The target is the HTH-type transcriptional regulator AcrR.

Target sequence: MRRTPEQAEQTRLKVIDAGLRLFSRHGYSGTTLAMIAKDAGMSRGPIYWHFKNKDELFEAVIAYSQTPLQALVDTARADTPDPVDRLSSFIMGWFDLLVDDKRHRQSFEILMNKTELTQRMARTVRRERELTRAIIELFETLIGQARQHGLLPEGDPAPALALQTYTYLMGVTQTWLFAPRLFSLREQKDYFHRKCLAALYDRAAASPASHGTVSG

Starting binder: SDLIDELVARLEREAVGFAAFYMEDVEDADPDDDDAARAAIAREHDEGLRHFREHVAEEGPGLSDDQVDRVIDAFVRAMADLGDRYLRRRR

Computed backbone of the complex, before any changes:
Amino acid sequence: MRRTPEQAEQTRLKVIDAGLRLFSRHGYSGTTLAMIAKDAGMSRGPIYWHFKNKDELFEAVIAYSQTPLQALVDTARADTPDPVDRLSSFIMGWFDLLVDDKRHRQSFEILMNKTELTQRMARTVRRERELTRAIIELFETLIGQARQHGLLPEGDPAPALALQTYTYLMGVTQTWLFAPRLFSLREQKDYFHRKCLAALYDRAAASPASHGTVSG
Amino acid sequence: SDLIDELVARLEREAVGFAAFYMEDVEDADPDDDDAARAAIAREHDEGLRHFREHVAEEGPGLSDDQVDRVIDAFVRAMADLGDRYLRRRR
């Protein structure tokens, strides 16, 4: 008996949502396909017809959870006229997704804190490396465009600033997800956004990071 | 018919993939405890067999008993092979 395309997609999303919950709670290694099936309210057989193994399911869980981040990248690539506004919006959007989108936040928690990378994870690792490269290239492109339009000064090489911008975002992300009681990202995101942008205007080498939170 | 033969061949290929899918959940609680590993394999075999029979019944209501047995035998052989390889890898 063949299910409709809508029924098949609903089942697929239920399995993905169950995978997200369980990978977030128990990690990749601590989650079995039986656990996912039980959480989704089904047997394991139907899962096979959507995902041929745990790695395929895990990749789908991560990819689905990162759809808003991919949309943020695509929006920043659009040919709208102000490269600084696009970069600024991307940086704030990065923090907004972490604070406001639970699935997005869980994807980073799983990848950073709940998964041991193995040879079995090669496709997931490749996907994440490609996304990272795409974001850094986006930053380099936007910085170069902003300089061409006189919106940013000349300074450190654009590739170096792009990498600095990315590592700053990841450093904030990792620190907050590892130790969420250390500070409130919701309260600090405007400060981090402002400091990230300010570095793009620096004509000298970036200053060493200072300790603590700086109020306005 | 050619359509039935192709269905049987497809189900035999799926049997191998289905067996591998169920073997994903075999956990190694003690690397020196072959009895625990064998019990886990047997549990997955029983679960996988039940669900694969349901799948064959849904996909091939017109298959003869001999054709069903052939497809189920492919699953049983795949589970045995995967189980043996798992036990050898642990040593």
């Amino acid at each position: 008996m063949r299910r409709t395309p809508e029924q098949a997609e609903q089942t697929r999303l239920k399995v993905i949502d169950a995978g997200l919950r369980l990978f977030s709670r128990h990690g990749y290694s601590g989650t079995t396909l039986a656990m996912i099936a039980k959480d989704a309210g089904m047997s394991r057989g139907p899962i096979y017809w959507h995902f041929k193994n745990k790695d395929e399911l895990f990749e789908a869980v991560i990819a689905y959870s990162q759809t808003p981040l991919q949309a943020l990248v695509d929006t920043a690539r659009a040919d709208t006229p102000d490269p600084v506004d696009r970069l600024s919006s991307f940086i704030m959007g990065w923090f907004d997704l972490l604070v406001d989108d639970k699935r997005h936040r869980q994807s980073f928690e799983i990848l950073m804190n709940k998964t041991e990378l193995t040879q079995r994870m090669a496709r997931t690792v490749r996907r994440e490396r490609e996304l990272t490269r795409a974001i850094i290239e986006l930053f380099e492109t936007l910085i170069g465009q902003a300089r061409q339009h006189g919106l940013l000064p000349e300074g450190d090489p654009a590739p170096a600033l792009a990498l600095q911008t990315y590592t700053y975002l990841m450093g904030v992300t990792q620190t907050w997800l590892f130790a969420p009681r250390l500070f409130s990202l919701r309260e600090q995101k405007d400060y981090f956004h402002r400091k990230c942008l300010a570095a793009l205007y620096d004509r000298a080498a970036a200053s060493p990071a200072s300790h603590g939170t700086v109020s306005g | 018919s050619d359509l039935i033969d192709e269905l049987v061949a497809r189900l035999e290929r799926e049997a191998v993939g289905f067996a591998a899918f169920y073997m994903e959940d075999v956990e190694d609680a003690d690397p020196d405890d072959d009895d625990a590993a064998r019990a886990a394999i047997a549990r997955e075999h029983d679960e996988g067999l039940r669900h694969f029979r349901e799948h064959v019944a849904e996909e091939g209501p017109g298959l003869s008993d001999d054709q069903v047995d052939r497809v189920i035998d492919a699953f049983v052989r795949a589970m045995a092979d995967l189980g043996d390889r798992y036990l050898r890898r642990r040593r």

All complexes described here are computer models, and every binding outcome is predicted from them rather than measured.

Relative to the starting binder, which serves as the first template, E14->L/D25->T greatly weakens the predicted association with the target. In the template's first helix, E14 lies against target W49, while D25 touches target T32 and L33, hydrogen-bonds to the backbone of L33 and A34, and forms a salt bridge with R44. The mutant has no reliable placement. Threonine lacks the carboxylate behind those polar contacts, a plausible cause, though the two changes cannot be separated.

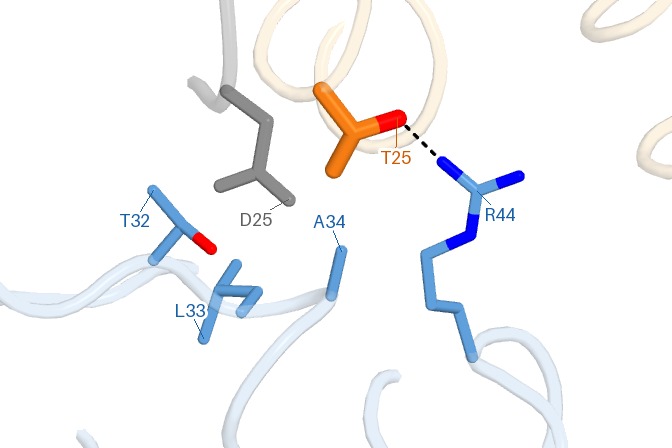
D25->T beside target T32, L33, A34 and R44, with the old side chain in gray, the new one in orange and target residues in blue. Only one of the repeated predictions is pictured each time, with dashes for its possible hydrogen bonds; the text follows the consensus of the predictions, so the two can differ.

Logged Y22->V/E27->Q. Predicted affinity for the target: worsened. Binder Y22 rests against target R44 and hydrogen-bonds to the backbone of G45, whereas binder E27 makes no lasting contact. The mutant's position is uncertain, but a short, branched valine probably cannot cover the surface that the ring does. The template stays.

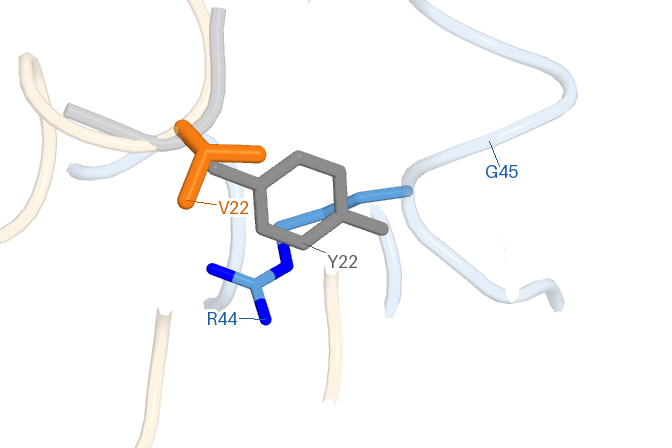
Y22->V beside target R44 and G45.

Annotation for E14->I/Y22->F: affinity-enhancing in the model. Binder I14 keeps the contact with target W49, now with a wholly nonpolar side chain suited to the indole. Binder F22 gives up the hydrogen bond and lies against target R44 and G45. That bond appears dispensable, although either change could supply the gain. This mutant becomes the template.

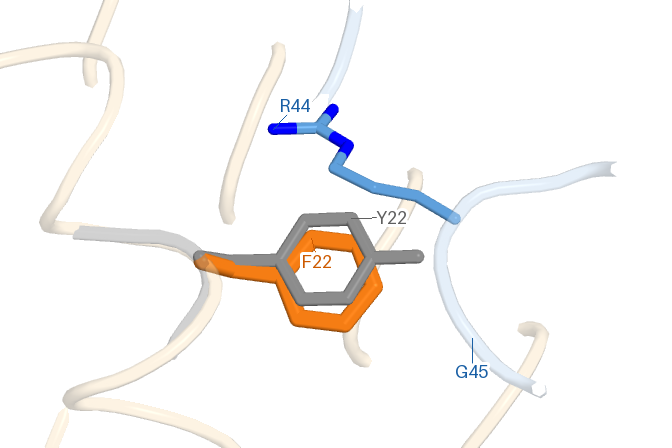
Y22->F with target R44 and G45.

Compared with the new template, F21->Y weakens the modelled association and is not kept. Binder F21, on the first helix, sits among target L33, R44, I47, Y48 and K52. Tyrosine retains most of these neighbours and adds a hydrogen bond to the R44 backbone, but loses K52. The new bond may not repay the cost of placing a hydroxyl in a largely nonpolar pocket.

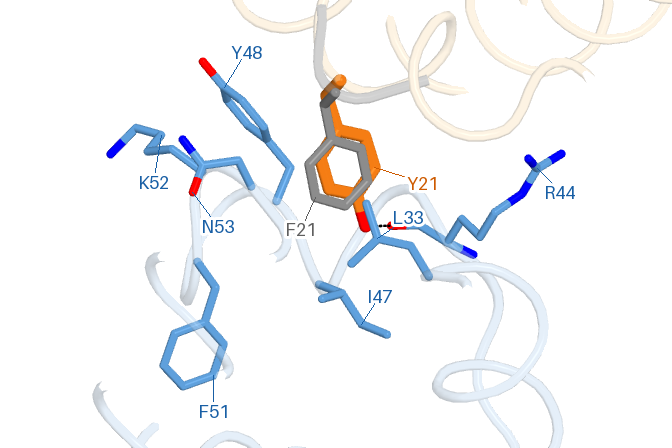
F21->Y among target L33, R44, I47, Y48 and K52.

Logged D28->H/E47->R. Computed affinity: much worse. In the template, D28 has no persistent partner, and E47, on the second helix, only grazes target R44. These sparse contacts do not explain so large a drop, and the mutant cannot be placed with confidence. One possibility is that removing acids and adding an arginine makes the binder less hospitable to the positive charge of target R44.

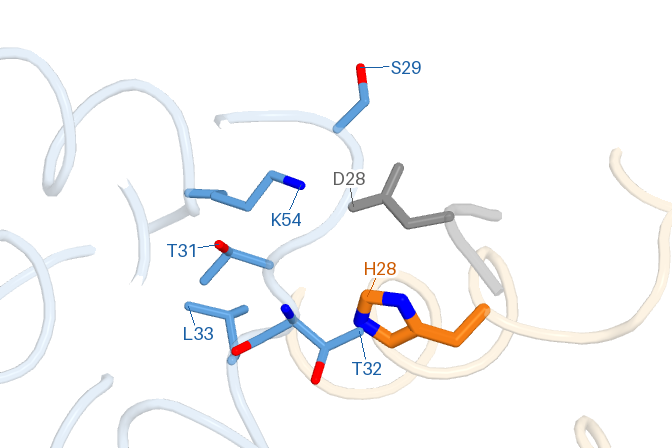
D28->H, overlaid on the template's pose, near target S29, T31, T32, L33 and K54.

Annotation for F18->L/F21->M: predicted to be strongly affinity-reducing. Binder F18 leans on target Y48 and W49, and binder F21 fills the adjoining pocket around target L33 and I47. No dependable complex emerges for the mutant. Both replacements are hydrophobic, which suggests that the size or flat shape of a ring matters at one or both positions.

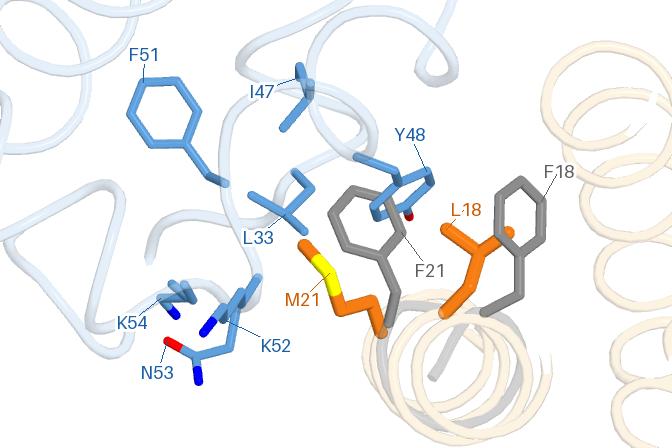
F18->L/F21->M with target L33, I47, Y48 and F51 through K54.

Against the template, G17->H/D25->L sharply weakens the expected association. Binder G17 just brushes target Y48, so a histidine there might crowd the ring. Leucine at binder position 25 resembles aspartate in shape, but can neither accept hydrogen bonds from the target backbone nor pair with target R44. The mutant's binding mode is unresolved, and either change could be responsible.

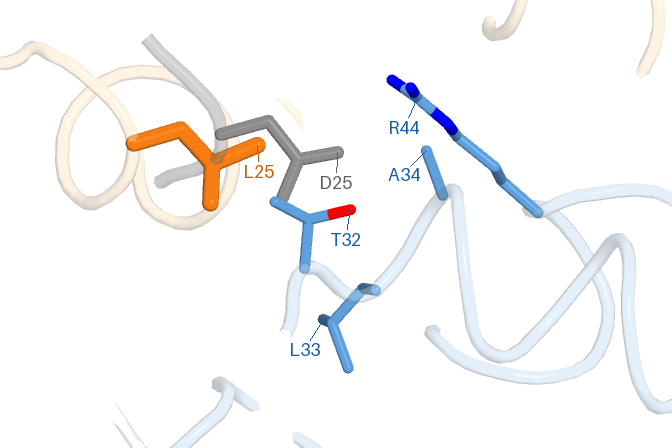
D25->L beside target T32, L33, A34 and R44.

Logged H51->Q. Predicted affinity for the target: improved. On the binder's second helix, H51 simply rests against target G45. Glutamine instead hydrogen-bonds to target S43 and to the backbone of R44 and G45, while binder F18 picks up a contact with G45. The flexible amide seems better able than the imidazole to meet the polar groups at the start of this target helix. Q51 joins I14 and F22 in the template.

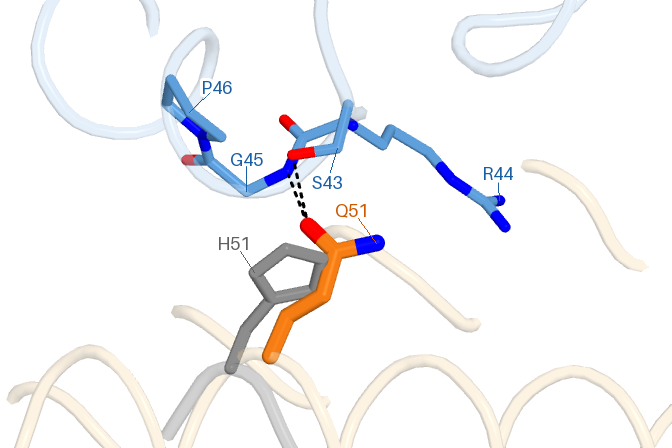
H51->Q with target S43, R44, G45 and P46.

Annotation for D25->L/Q51->D: strongly affinity-reducing by prediction. Leucine again removes the binder carboxylate that engages target L33, A34 and R44. Aspartate at binder position 51 is shorter than glutamine and has no side-chain hydrogen-bond donor, so it may miss the bonds around target S43. Without a trustworthy model of the mutant complex, the share of each change is unknown.

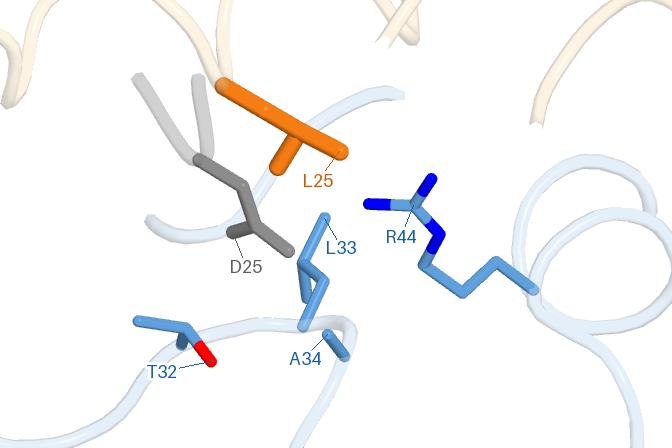
D25->L and the surrounding target T32, L33, A34 and R44.

Relative to the template, F22->W/D25->Y greatly weakens the computed association. Binder F22 and D25 lie about a helical turn apart, and both touch target R44. The mutant finds no well-defined position. Larger rings could overfill this area, and tyrosine also forfeits the salt bridge, so the result says little about tryptophan alone.

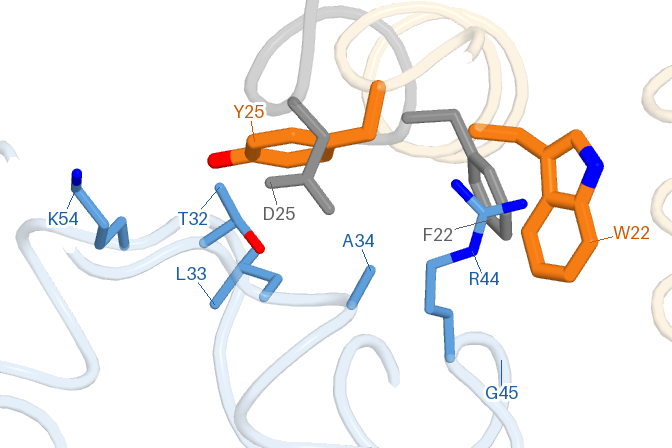
F22->W/D25->Y near target T32, L33, A34, R44, G45 and K54.

Logged E24->Q/D25->V. Modelled affinity: much worse. In the template, E24 touches target N53 and hydrogen-bonds to the backbone of K54, as glutamine could in principle also do. Valine offers none of the polar chemistry of binder D25 and is a poor helix former. It is the likelier cause, but the changes come together and the mutant's contacts cannot be read reliably.

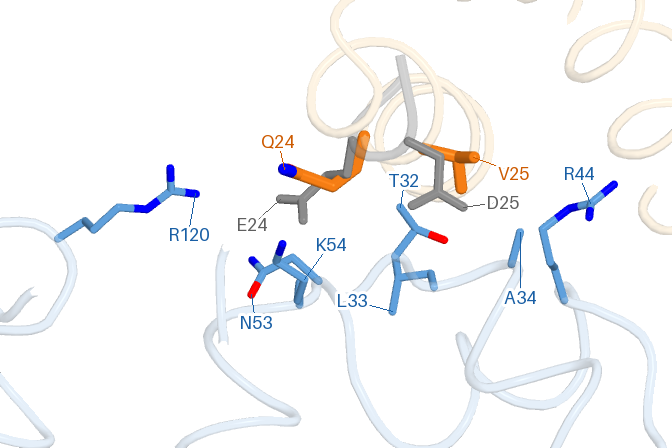
E24->Q/D25->V with target L33, A34, R44, N53 and K54.

Annotation for A29->E/E44->D: predicted to be affinity-enhancing. Binder A29 has no regular contact, and E29 only skims target T32. On the second helix, binder D44 preserves the salt bridge to target R44 with a shorter side chain, and binder E47 now pairs with that arginine too, although binder R43 brings a positive charge close to it. Binder E24 also shifts its packing from target N53 to K54. A better arrangement of acids around target R44 may explain the gain, but neither change is tested alone. Both enter the template.

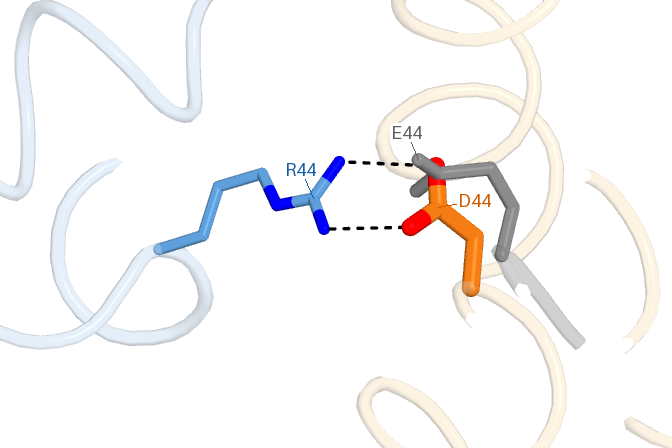
Binder E44->D beside target R44.

Compared with this template, F22->E greatly weakens the predicted association. The binder's phenyl ring covers target R44 and G45, and with glutamate in its place the model settles on no convincing complex. An acid near arginine might look attractive, but this position appears to need a broad packing surface, as the earlier valine mutant also suggests.

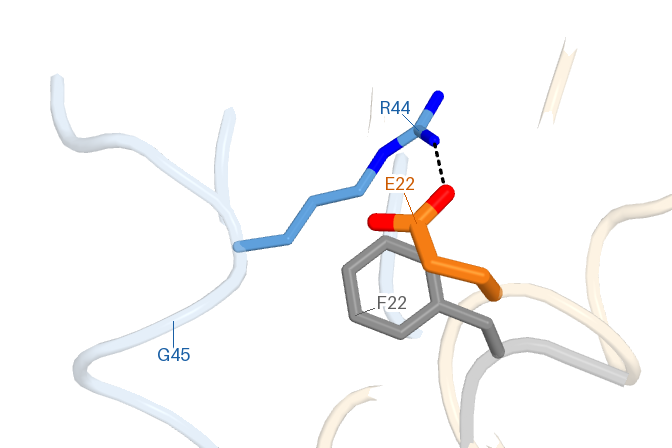
F22->E next to target R44 and G45.

Logged F21->K/E47->K. Expected affinity: much worse. In the template's geometry, lysine at binder position 21 would put a charge among target L33, I47 and Y48, while lysine at binder position 47 would turn a salt bridge with target R44 into repulsion. Either could be costly, though the mutant's placement is too uncertain to tell.

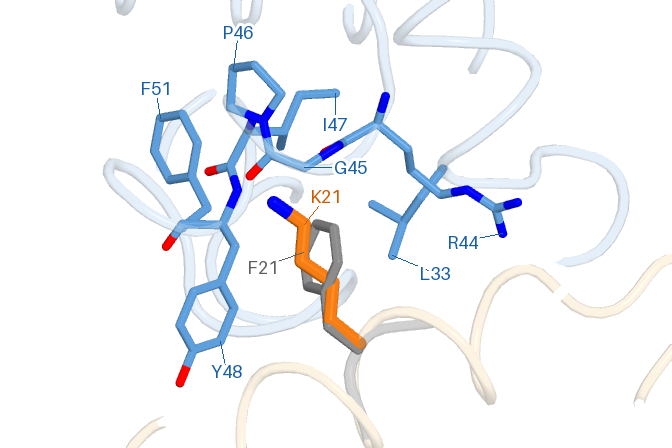
F21->K, overlaid on the template's pose, among target L33, R44, I47, Y48 and F51.

Annotation for F21->M: strongly affinity-reducing in the model. Methionine still reaches target L33, R44 and Y48, but loses the ring's contacts with I47, K52 and N53. Binder F22 also slips off target G45, while binder I14 gains a contact with target Y48. Made alone, this change is enough for a large drop, probably because a slender, flexible chain fills the pocket less completely than a phenyl ring.

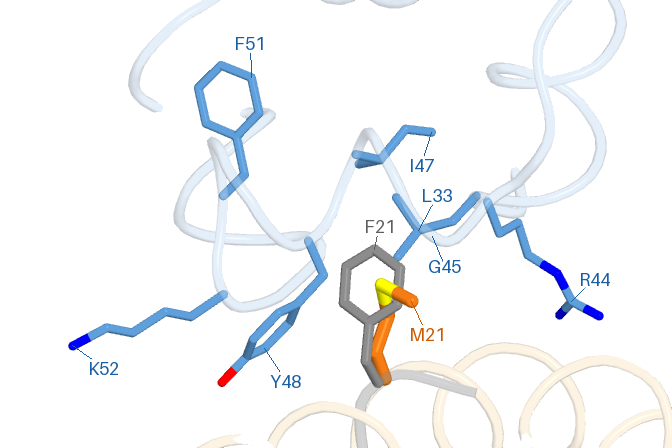
F21->M among target L33, R44, I47, Y48 and K52.

The best design overall carries E14->I/Y22->F/A29->E/E44->D/H51->Q. It is predicted to bind far better than the starting binder, and its interface is modelled with confidence.

Final binder: SDLIDELVARLERIAVGFAAFFMEDVEDEDPDDDDAARAAIARDHDEGLRQFREHVAEEGPGLSDDQVDRVIDAFVRAMADLGDRYLRRRR

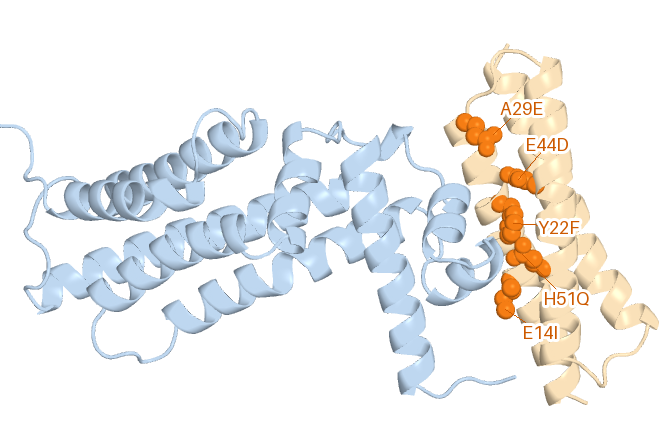
The whole final complex, with the target in pale blue, the binder in pale orange and side chains that differ from the start as orange spheres.

The predictions favor a binder whose first helix presents a nonpolar, largely aromatic face: F21 in the pocket formed by target L33, I47 and Y48, F22 over target R44 and G45, and F18 and I14 against target W49, which binder H55 also touches. Phenylalanine at 21 has the clearest support, since tyrosine and methionine each fare worse as single changes.

Around that face, they favor acids and hydrogen-bonding groups. Binder Q51 engages target S43 and the G45 backbone. Binder D25, D44 and E47 pair with target R44, and D25 also holds the target backbone at L33 and A34. Binder E24 and D28 meet target K54 in the final model.

The changes to avoid are any of the tested departures from phenylalanine at binder position 21 and an acid at 22. Replacing D25, shrinking the rings at 18 or 22, and placing a positive charge at 47 also look unfavorable, though that evidence comes only from paired changes.